An arginine near the C terminus stands out in the binding site of this target, a DUF1330 domain-containing protein from Bacteroidota. It lies on a strand beside a helical surface of alanines, larger apolar side chains and glutamates. The binder is a 120-residue nanobody (VHH), numbered sequentially along its chain rather than by an antibody scheme. All structures here are computed models of the complex, and all binding outcomes are predictions drawn from them, not measurements.

Target sequence: MVTITQFVYVKPGKEEIFQQFESLVLPLIPQYNGKLLLRLRTGPEQLIEGDLEAPYEVHLVSFESEADLAAYMADQTREQNLYLKEESILKVMTVRQP

Starting binder sequence: QVQLVESGGGLVQAGGSLRLSCAASGSFGSILAMGWYRQAPGKQREVVATSYKNGGTNYADSVKGRFTISRDNDKNTVDLQMNNLKPEDTADYYCRAYLWNRYGILEEYWGQGTQVTVSS

This is the structural model for those sequences.
Amino acid sequence: MVTITQFVYVKPGKEEIFQQFESLVLPLIPQYNGKLLLRLRTGPEQLIEGDLEAPYEVHLVSFESEADLAAYMADQTREQNLYLKEESILKVMTVRQP
Amino acid sequence: QVQLVESGGGLVQAGGSLRLSCAASGSFGSILAMGWYRQAPGKQREVVATSYKNGGTNYADSVKGRFTISRDNDKNTVDLQMNNLKPEDTADYYCRAYLWNRYGILEEYWGQGTQVTVSS
């Protein structure tokens, strides 16, 4: 089992495009033996301390294996819609739990 | 830092073969996946083939049976053998790698691309 936390940073004014991308790709997760365990919206008001900017969303996701995670990331439907990600997302920091 | 360098592209007649190679250099930890993507003029980029950490592979339907992905862990390369090439395979081909760094953070790298042109 692999569990990841994703810190998602969205370009100002592109939140609707980001949500469009998420609506297409998050439903794919179960097809690859994954589970979206938590999806949180955050913002600058939720940042109490630290050197990183507050992300726009935080996702906690699990997959049964790293191969499942890799297959999700290479999914053809997801790849066909990467232009939405590129237009809306500044960066995603993906951290694997030990 | 990791760099991906592609080679093996060129001009080939329909029905011919080409072998693309992608070499990874630099300091890297565990590789999650390496693969090949392509983009034809005026079309969206698409995944062609992926090689996973556990030895598994996946192919786009349009290339199944014609293309074979293989990895050489000693040379840190991933190759794409392309047989029975068709004009619709004409595209820029890109190597992509996902890897975990020493802090458990996912990193993504792209190569510069190599052009494949298939003439009739």

In the starting model, the binder's CDR1, CDR2 and several framework residues face the target's helices, while CDR3 reaches the strand that carries target Arg96. The binder also has an arginine numbered 96. Each design is made from, and compared with, the best so far, called the working design.

## Design 1: positions 32, 100 and 104

The substitutions are Leu32→Ile in CDR1, and Trp100→Phe and Gly104→Asp in CDR3. Leu32 rests on target Glu66, Leu69 and Ala70. Trp100 hydrogen-bonds to target Glu66 and contacts Leu69, Thr94 and Arg96, while Gly104 forms a backbone hydrogen bond with target Arg96. Within the binder, these changes increase predicted affinity, and all are carried forward.

Ile32 retains target Glu66 and Ala70, and Phe100 retains Leu69 and Arg96. Asp104 keeps the backbone bond and lies against target Arg96 in a new salt bridge, while binder Lys53 loses its bridge to Glu66. The new charge pair may help, but no substitution can be credited individually.

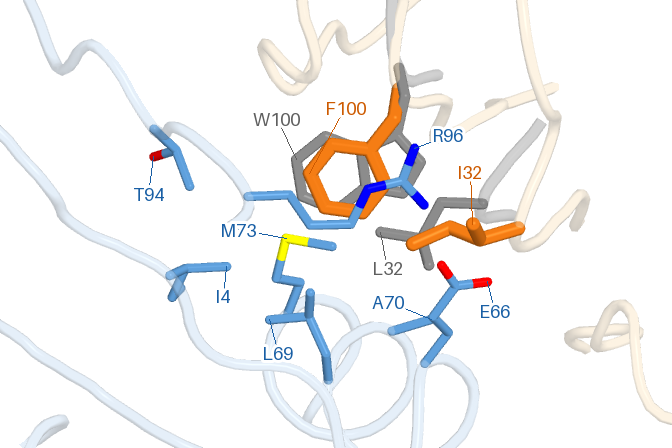
Trp100→Phe and Leu32→Ile near target Glu66, Leu69, Ala70 and Arg96, with old side chains gray, new ones orange and target residues blue. Throughout, dashed lines are the polar contacts of just the one model drawn; the description keeps to bonds found in a majority of the models.

## Design 2: positions 54 and 104

Asn54→Gln alters a CDR2 residue that grazes target Ala67, and Asp104→Ala replaces the partner of target Arg96. After these substitutions, the binder is predicted to hold the target more loosely than the working design does.

Gln54 only brushes target Ser65, and Ala104 keeps just the backbone bond. The missing salt bridge is not necessarily the cause, since position 54 changes too.

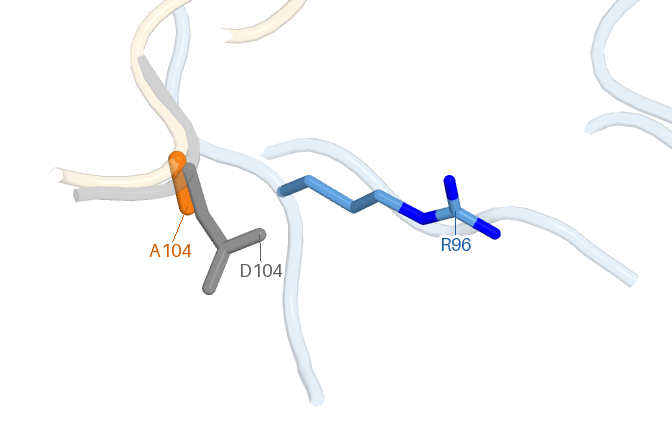
Asp104→Ala beside target Arg96.

## Design 3: position 52

Tyr52→Gly removes a CDR2 ring that covers target Ala67, Ala70 and Ala71. With this substitution, predicted binding comes out far weaker than for the working design.

Gly52 hardly reaches target Glu66 and Ala67, and framework Val47 loses its hydrogen bond and packing with target Gln76. Alanines leave a helix face low and apolar, so a broad ring probably buries surface that glycine cannot.

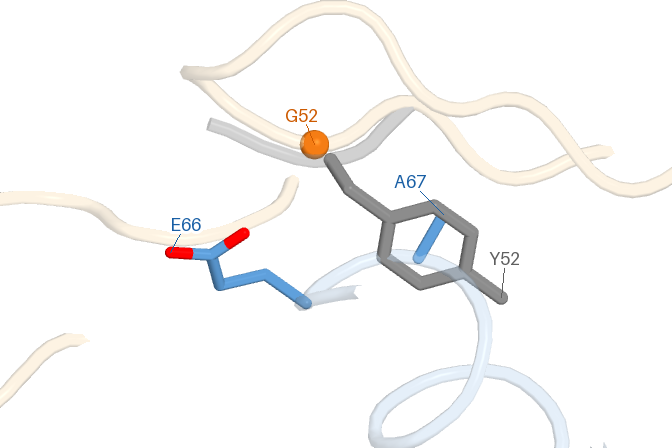
Tyr52→Gly near target Glu66 and Ala67, with the old binder laid onto the new pose.

## Design 4: positions 100 and 105

Phe100→Tyr and Ile105→Asn both fall in CDR3, where Phe100 contacts target Leu69 and Arg96, and Ile105 lies against target Met93. The prediction flags this pair for a possible large loss of affinity.

The complex has no reliable modelled arrangement, so new contacts cannot be assigned. Each substitution brings a polar group to a largely apolar contact, and either could be responsible.

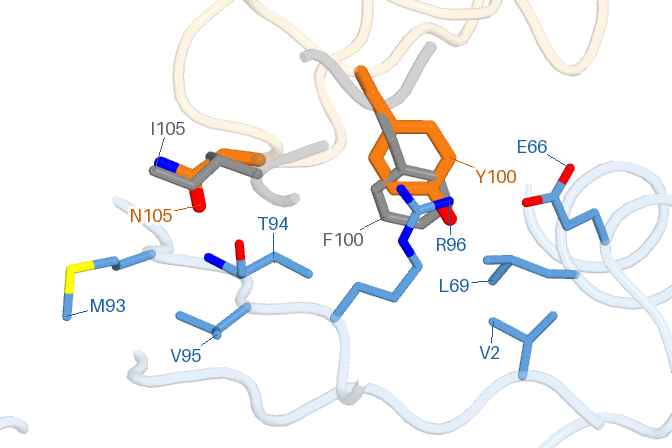
Phe100→Tyr and Ile105→Asn near target Leu69, Met93 and Arg96.

## Design 5: positions 100 and 104

Phe100→Asn and Asp104→Tyr replace the ring on target Leu69 and Arg96 and the carboxylate paired with that arginine. In our computational screen, the combination is predicted to weaken binding greatly.

The binder is not placed with any certainty. Loss of apolar surface at 100 and added bulk at 104 are both plausible causes.

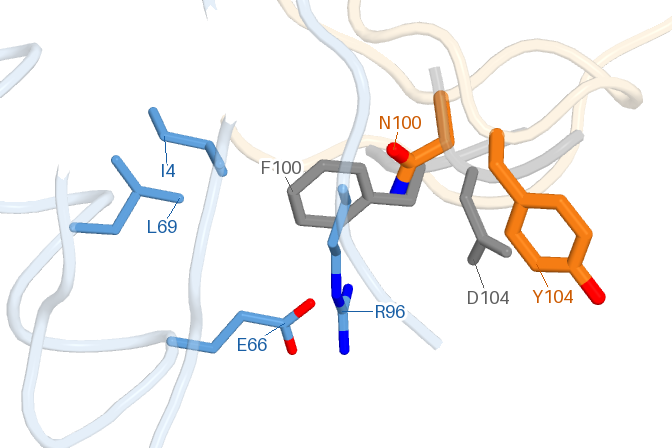
Asp104→Tyr and Phe100→Asn near target Leu69 and Arg96.

## Design 6: position 33

Ala33→Gly removes a CDR1 methyl group that only skims target Ala70. In the working design, this substitution seems favorable to predicted binding, and it is carried forward.

Gly33 remains at the margin of target Ala70, but neighboring Ile32 gains contact with target Leu69. The smaller, more flexible residue may let the loop settle against the helix.

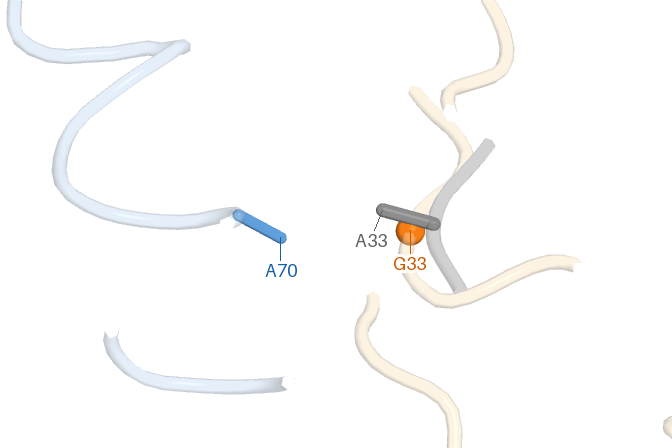
Ala33→Gly beside target Ala70.

## Design 7: positions 100 and 101

Phe100→Tyr is paired with Asn101→Ala. In the current working design, Phe100 sits against target Ile4, Leu69 and Arg96, whereas Asn101 has no persistent partner. These changes sharply decrease the binder's predicted affinity.

Tyr100 keeps only target Arg96, and Ala101 remains unengaged. Binder Val47 loses its hydrogen bond to target Gln76, and Leu106 leaves target Met73. Binder Arg96 approaches the like-charged target Arg78, although binder Glu108 gains a salt bridge to target Lys85. The lost apolar contacts suggest position 100 as the cause, without isolating it.

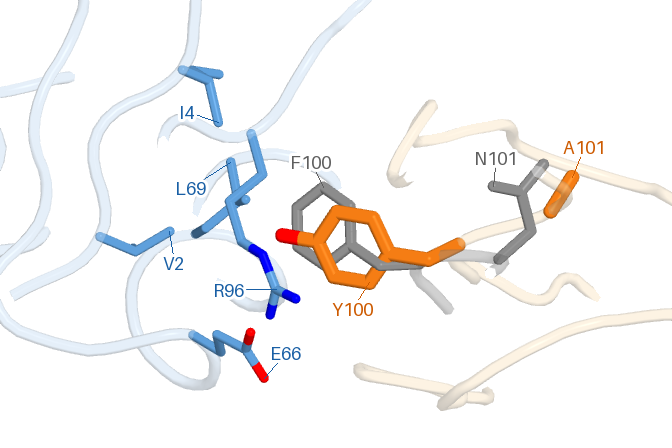
Phe100→Tyr and Asn101→Ala near target Ile4, Leu69 and Arg96.

## Design 8: position 32

Ile32→Ala shortens the side chain lying across target Glu66, Leu69 and Ala70. After this substitution, the binder is expected to hold the target far more loosely than the working design does.

Ala32 makes only glancing contact with target Glu66 and Ala70. A methyl group is probably too short to fill the space against the helix.

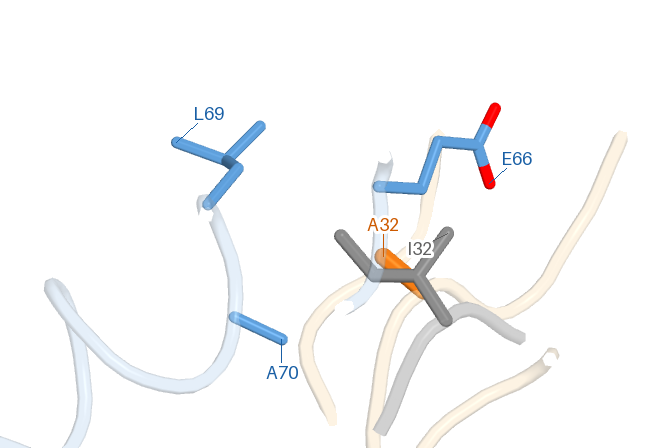
Ile32→Ala opposite target Glu66, Leu69 and Ala70.

## Design 9: positions 30, 100 and 101

This design combines Ser30→Gly, Phe100→Leu and Asn101→Leu. Ser30 in CDR1 grazes target Glu66, Phe100 contacts target Ile4, Leu69 and Arg96, and Asn101 makes no lasting contact. With these substitutions, computed binding comes out much weaker than for the working design.

No dependable pose emerges. Leucine preserves apolar character at 100 but lacks the flat ring, which may matter, though the other changes could also contribute.

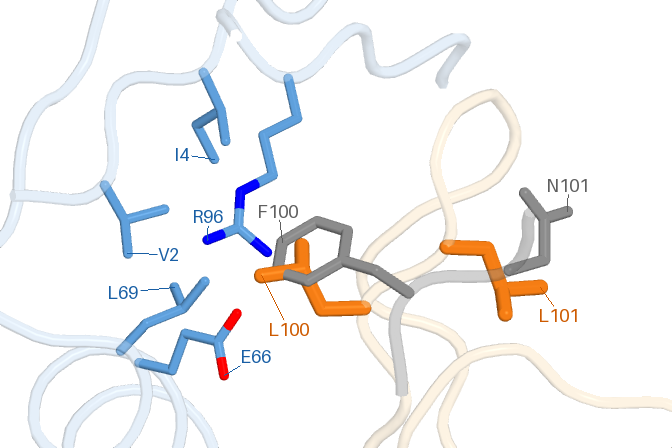
Phe100→Leu and Asn101→Leu near target Ile4, Leu69 and Arg96.

## Design 10: positions 32, 98 and 101

The substitutions are Ile32→Val, Tyr98→Met and Asn101→Arg. Ile32 spans target Glu66, Leu69 and Ala70, Tyr98 in CDR3 rests on target Met73, and Asn101 is unengaged. The set is flagged for a possible steep drop in predicted affinity.

Val32 retains only target Glu66, Met98 contacts target Ala70 and Met73, and Arg101 finds no partner. Binder Phe100 and Leu106 lose target Ile4 and Met73, respectively, and binder Arg96 trades its salt bridge with target Glu79 for a hydrogen bond to the Met73 backbone. Shortening residue 32 is a plausible contributor, given Design 8.

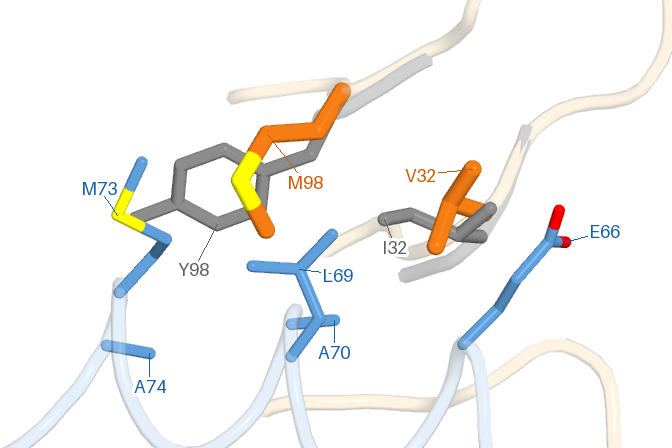
Ile32→Val and Tyr98→Met near target Glu66, Leu69, Ala70 and Met73.

## Design 11: position 105

Ile105→Leu exchanges the residue on target Met93 for its isomer. Our computational screen predicts essentially unchanged binding, and the working design keeps Ile105.

Leu105 contacts target Val95 as well as Met93. This stretch of strand appears to accept either branched apolar shape.

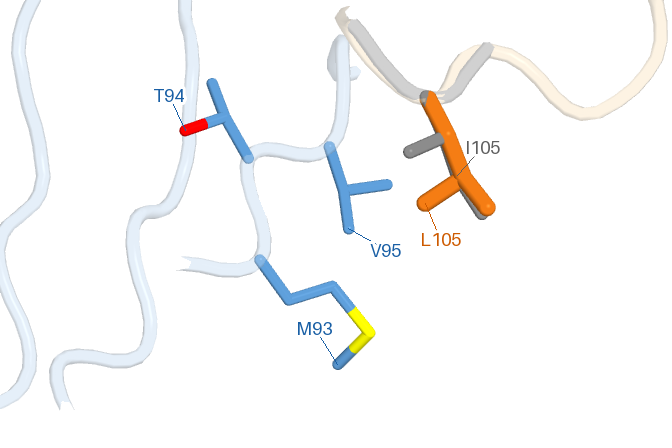
Ile105→Leu beside target Met93, Thr94 and Val95.

## Design 12: position 100

Phe100→Pro replaces the ring that meets target Ile4, Leu69 and Arg96. Placed in the working design, it appears strongly unfavorable to predicted binding.

The modelled pose is too uncertain to interpret. Proline has little reach and restricts the backbone, so it may both vacate the patch and distort CDR3.

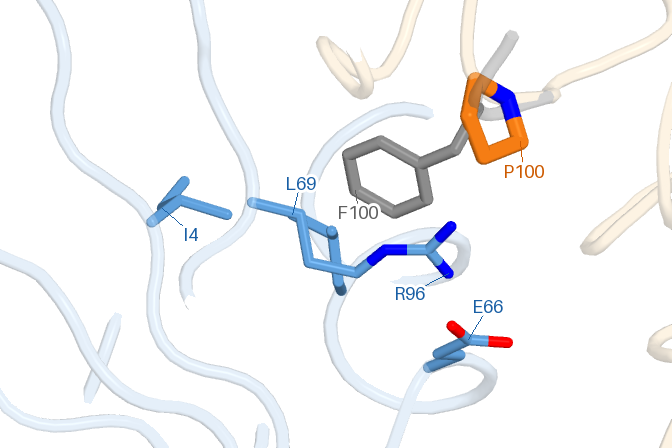
Phe100→Pro near target Ile4, Leu69 and Arg96, with the variant laid onto the earlier design's pose.

## Design 13: positions 29, 98 and 104

Gly29→Ser, Tyr98→Phe and Asp104→Gly are made together. Gly29 in CDR1 has no regular contact, Tyr98 lies on target Met73, and Asp104 pairs with target Arg96. Within the binder, these changes leave predicted affinity about the same, and none is retained.

Ser29 brushes target Arg96, Phe98 stays on target Met73, and binder Phe100 loses target Ile4. Gly104 keeps the backbone bond without the salt bridge. That bridge therefore seems dispensable, unless the other substitutions compensate.

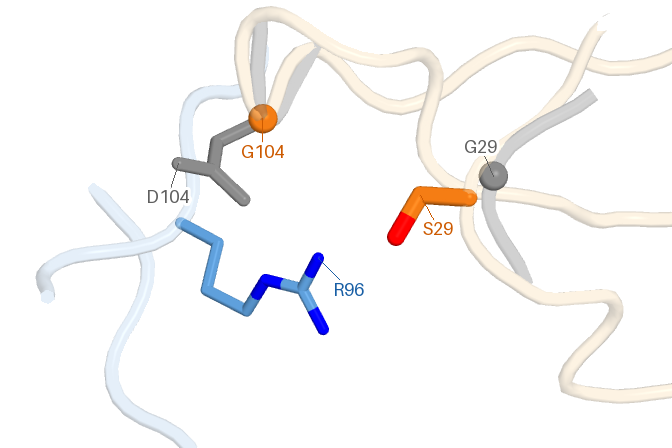
Asp104→Gly and Gly29→Ser near target Arg96.

## Design 14: positions 96 and 101

Arg96→Tyr replaces the binder's CDR3 arginine, which forms a salt bridge with target Glu79, and Asn101→Asp alters a residue with no stable contact. Afterwards, the binder is predicted to hold the target less tightly than the working design does.

Tyr96 just skims target Ala74, and Asp101 stays unengaged. Losing the arginine's long polar reach may be costly, but an effect of the new charge at 101 is not excluded.

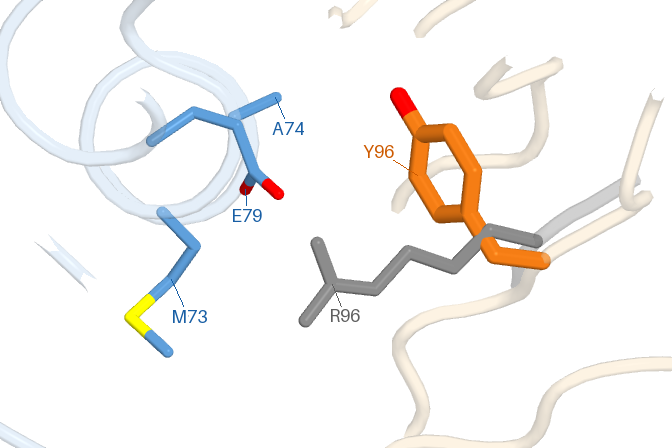
Binder Arg96→Tyr near target Met73, Ala74 and Glu79.

## Design 15: position 100

Phe100→Tyr, now made alone, adds a hydroxyl to the ring contacting target Ile4, Leu69 and Arg96. Predicted binding comes out far weaker than for the working design.

Tyr100 again retains only target Arg96. Binder Tyr98 gains target Ala74 and Leu106 gains target Leu69, while binder Arg96 nears the like-charged target Arg78. The tip of the ring probably needs to be apolar to sit by Ile4 and Leu69, since the larger tryptophan of the starting binder still reaches Leu69. This substitution could suffice to explain Designs 4 and 7.

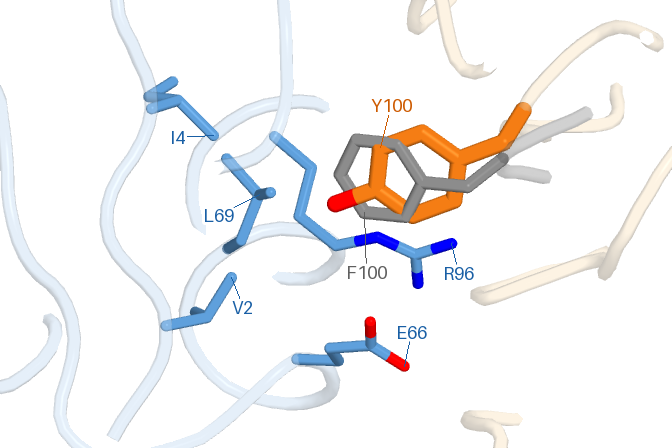
Phe100→Tyr near target Ile4, Leu69 and Arg96.

## Design 16: position 54

Asn54→Arg replaces a CDR2 residue that, in the current working design, rests against target Ala67. The model flags a possible major loss of affinity.

Arg54 makes no sustained contact with the target. A compact side chain may fit better here, though the lost contact alone hardly explains so large an effect.

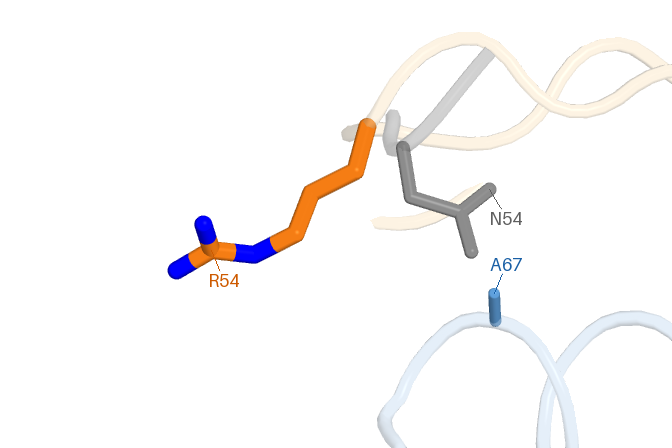
Asn54→Arg near target Ala67.

## Design 17: position 32

Ile32→Tyr puts an aromatic ring where isoleucine meets target Glu66, Leu69 and Ala70. In the computational screen, it is predicted to weaken binding severely.

Tyr32 hydrogen-bonds to target Glu66 and contacts Met73, but the binder shifts. Its Tyr37 gains contacts with target Glu79 and Leu82, and its Gln44 with Tyr83. Meanwhile, binder Arg45, Val47 and Tyr52 lose, respectively, a salt bridge to target Glu79, a hydrogen bond to Gln76 and contact with Ala67. The ring is probably too large for the original fit.

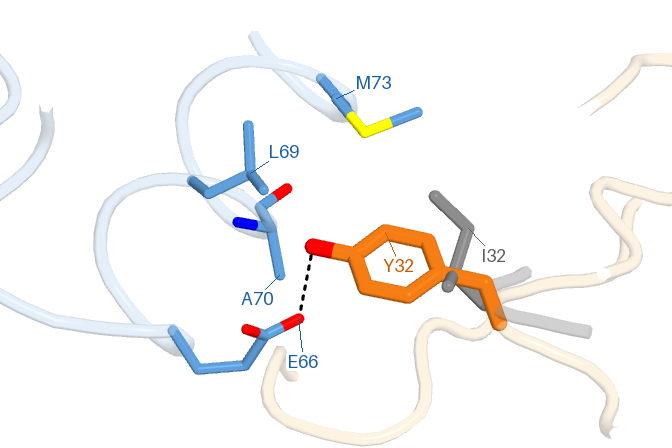
Ile32→Tyr near target Glu66, Leu69, Ala70 and Met73, with the old binder laid onto the new pose.

## Design 18: positions 54 and 98

Asn54→Asp and Tyr98→Ser change the residues resting on target Ala67 and Met73, respectively. Placed in the working design, the pair seems favorable to predicted binding, and both are carried forward.

Asp54 stays on target Ala67, whereas Ser98 scarcely reaches Met73. Binder Arg96 exchanges its salt bridge with target Glu79 for a hydrogen bond to the Met73 backbone. That exchange also occurs in Design 10, so the contacts do not readily explain the gain, and neither substitution is isolated.

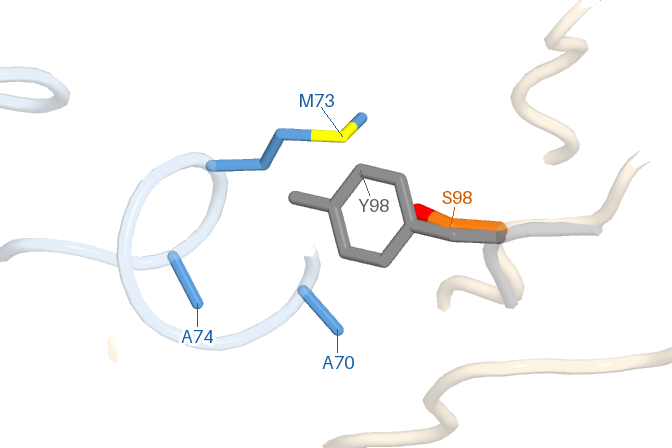
Tyr98→Ser near target Ala70, Met73 and Ala74.

## Design 19: positions 100 and 106

Phe100→Tyr is combined with Leu106→Ser. Phe100 contacts target Ile4, Leu69 and Arg96, while Leu106 in CDR3 lies on target Met73 and Thr94 and forms a backbone hydrogen bond with Thr94. Together, these changes greatly decrease the binder's predicted affinity.

The model yields no trustworthy placement. Serine removes apolar bulk, but Tyr100 alone is strongly unfavorable in Design 15, so the cost at 106 is unknown.

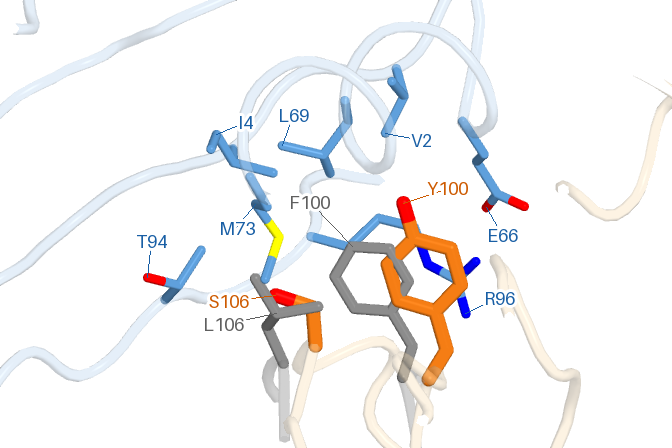
Phe100→Tyr and Leu106→Ser near target Leu69, Met73, Thr94 and Arg96, with the variant laid onto the earlier design's pose.

## The resulting binder

Design 18 is the best overall, with a confidently modelled interface and predicted binding far stronger than that of the start. It carries Leu32→Ile, Ala33→Gly, Asn54→Asp, Tyr98→Ser, Trp100→Phe and Gly104→Asp.

Final binder sequence: QVQLVESGGGLVQAGGSLRLSCAASGSFGSIIGMGWYRQAPGKQREVVATSYKDGGTNYADSVKGRFTISRDNDKNTVDLQMNNLKPEDTADYYCRASLFNRYDILEEYWGQGTQVTVSS

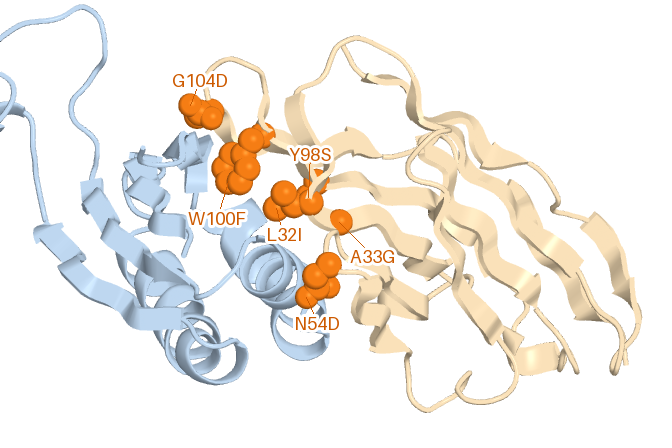
The final complex, with the target pale blue, the binder pale orange and side chains that differ from the start as orange spheres.

On the target's helical face, the predictions favor closely fitted apolar contacts. Binder position 32 suits a medium-sized aliphatic residue such as isoleucine against target Glu66, Leu69 and Ala70, with glycine next to it at 33. Position 52 favors a broad side chain, here tyrosine, over target Ala67, Ala70 and Ala71. Position 54 appears to prefer a compact residue, and 98 needs no ring.

Toward the strand, the predictions favor phenylalanine at binder position 100, against target Ile4, Leu69 and Arg96. Binder residues 104 and 106 make backbone hydrogen bonds with target Arg96 and Thr94, with Leu106 also covering Met73, and either isoleucine or leucine serves at 105 against target Met93. Aspartate at 104 complements the target's arginine but may be optional. The final model also has binder Lys53 paired with target Glu66, binder Arg96 bonded to the target Met73 backbone, and framework Tyr37, Gln44, Arg45 and Val47 engaging target Gln76, Glu79 and Gln80.

The predictions argue most clearly against tyrosine or proline at binder position 100, alanine or tyrosine at 32, glycine at 52 and arginine at 54.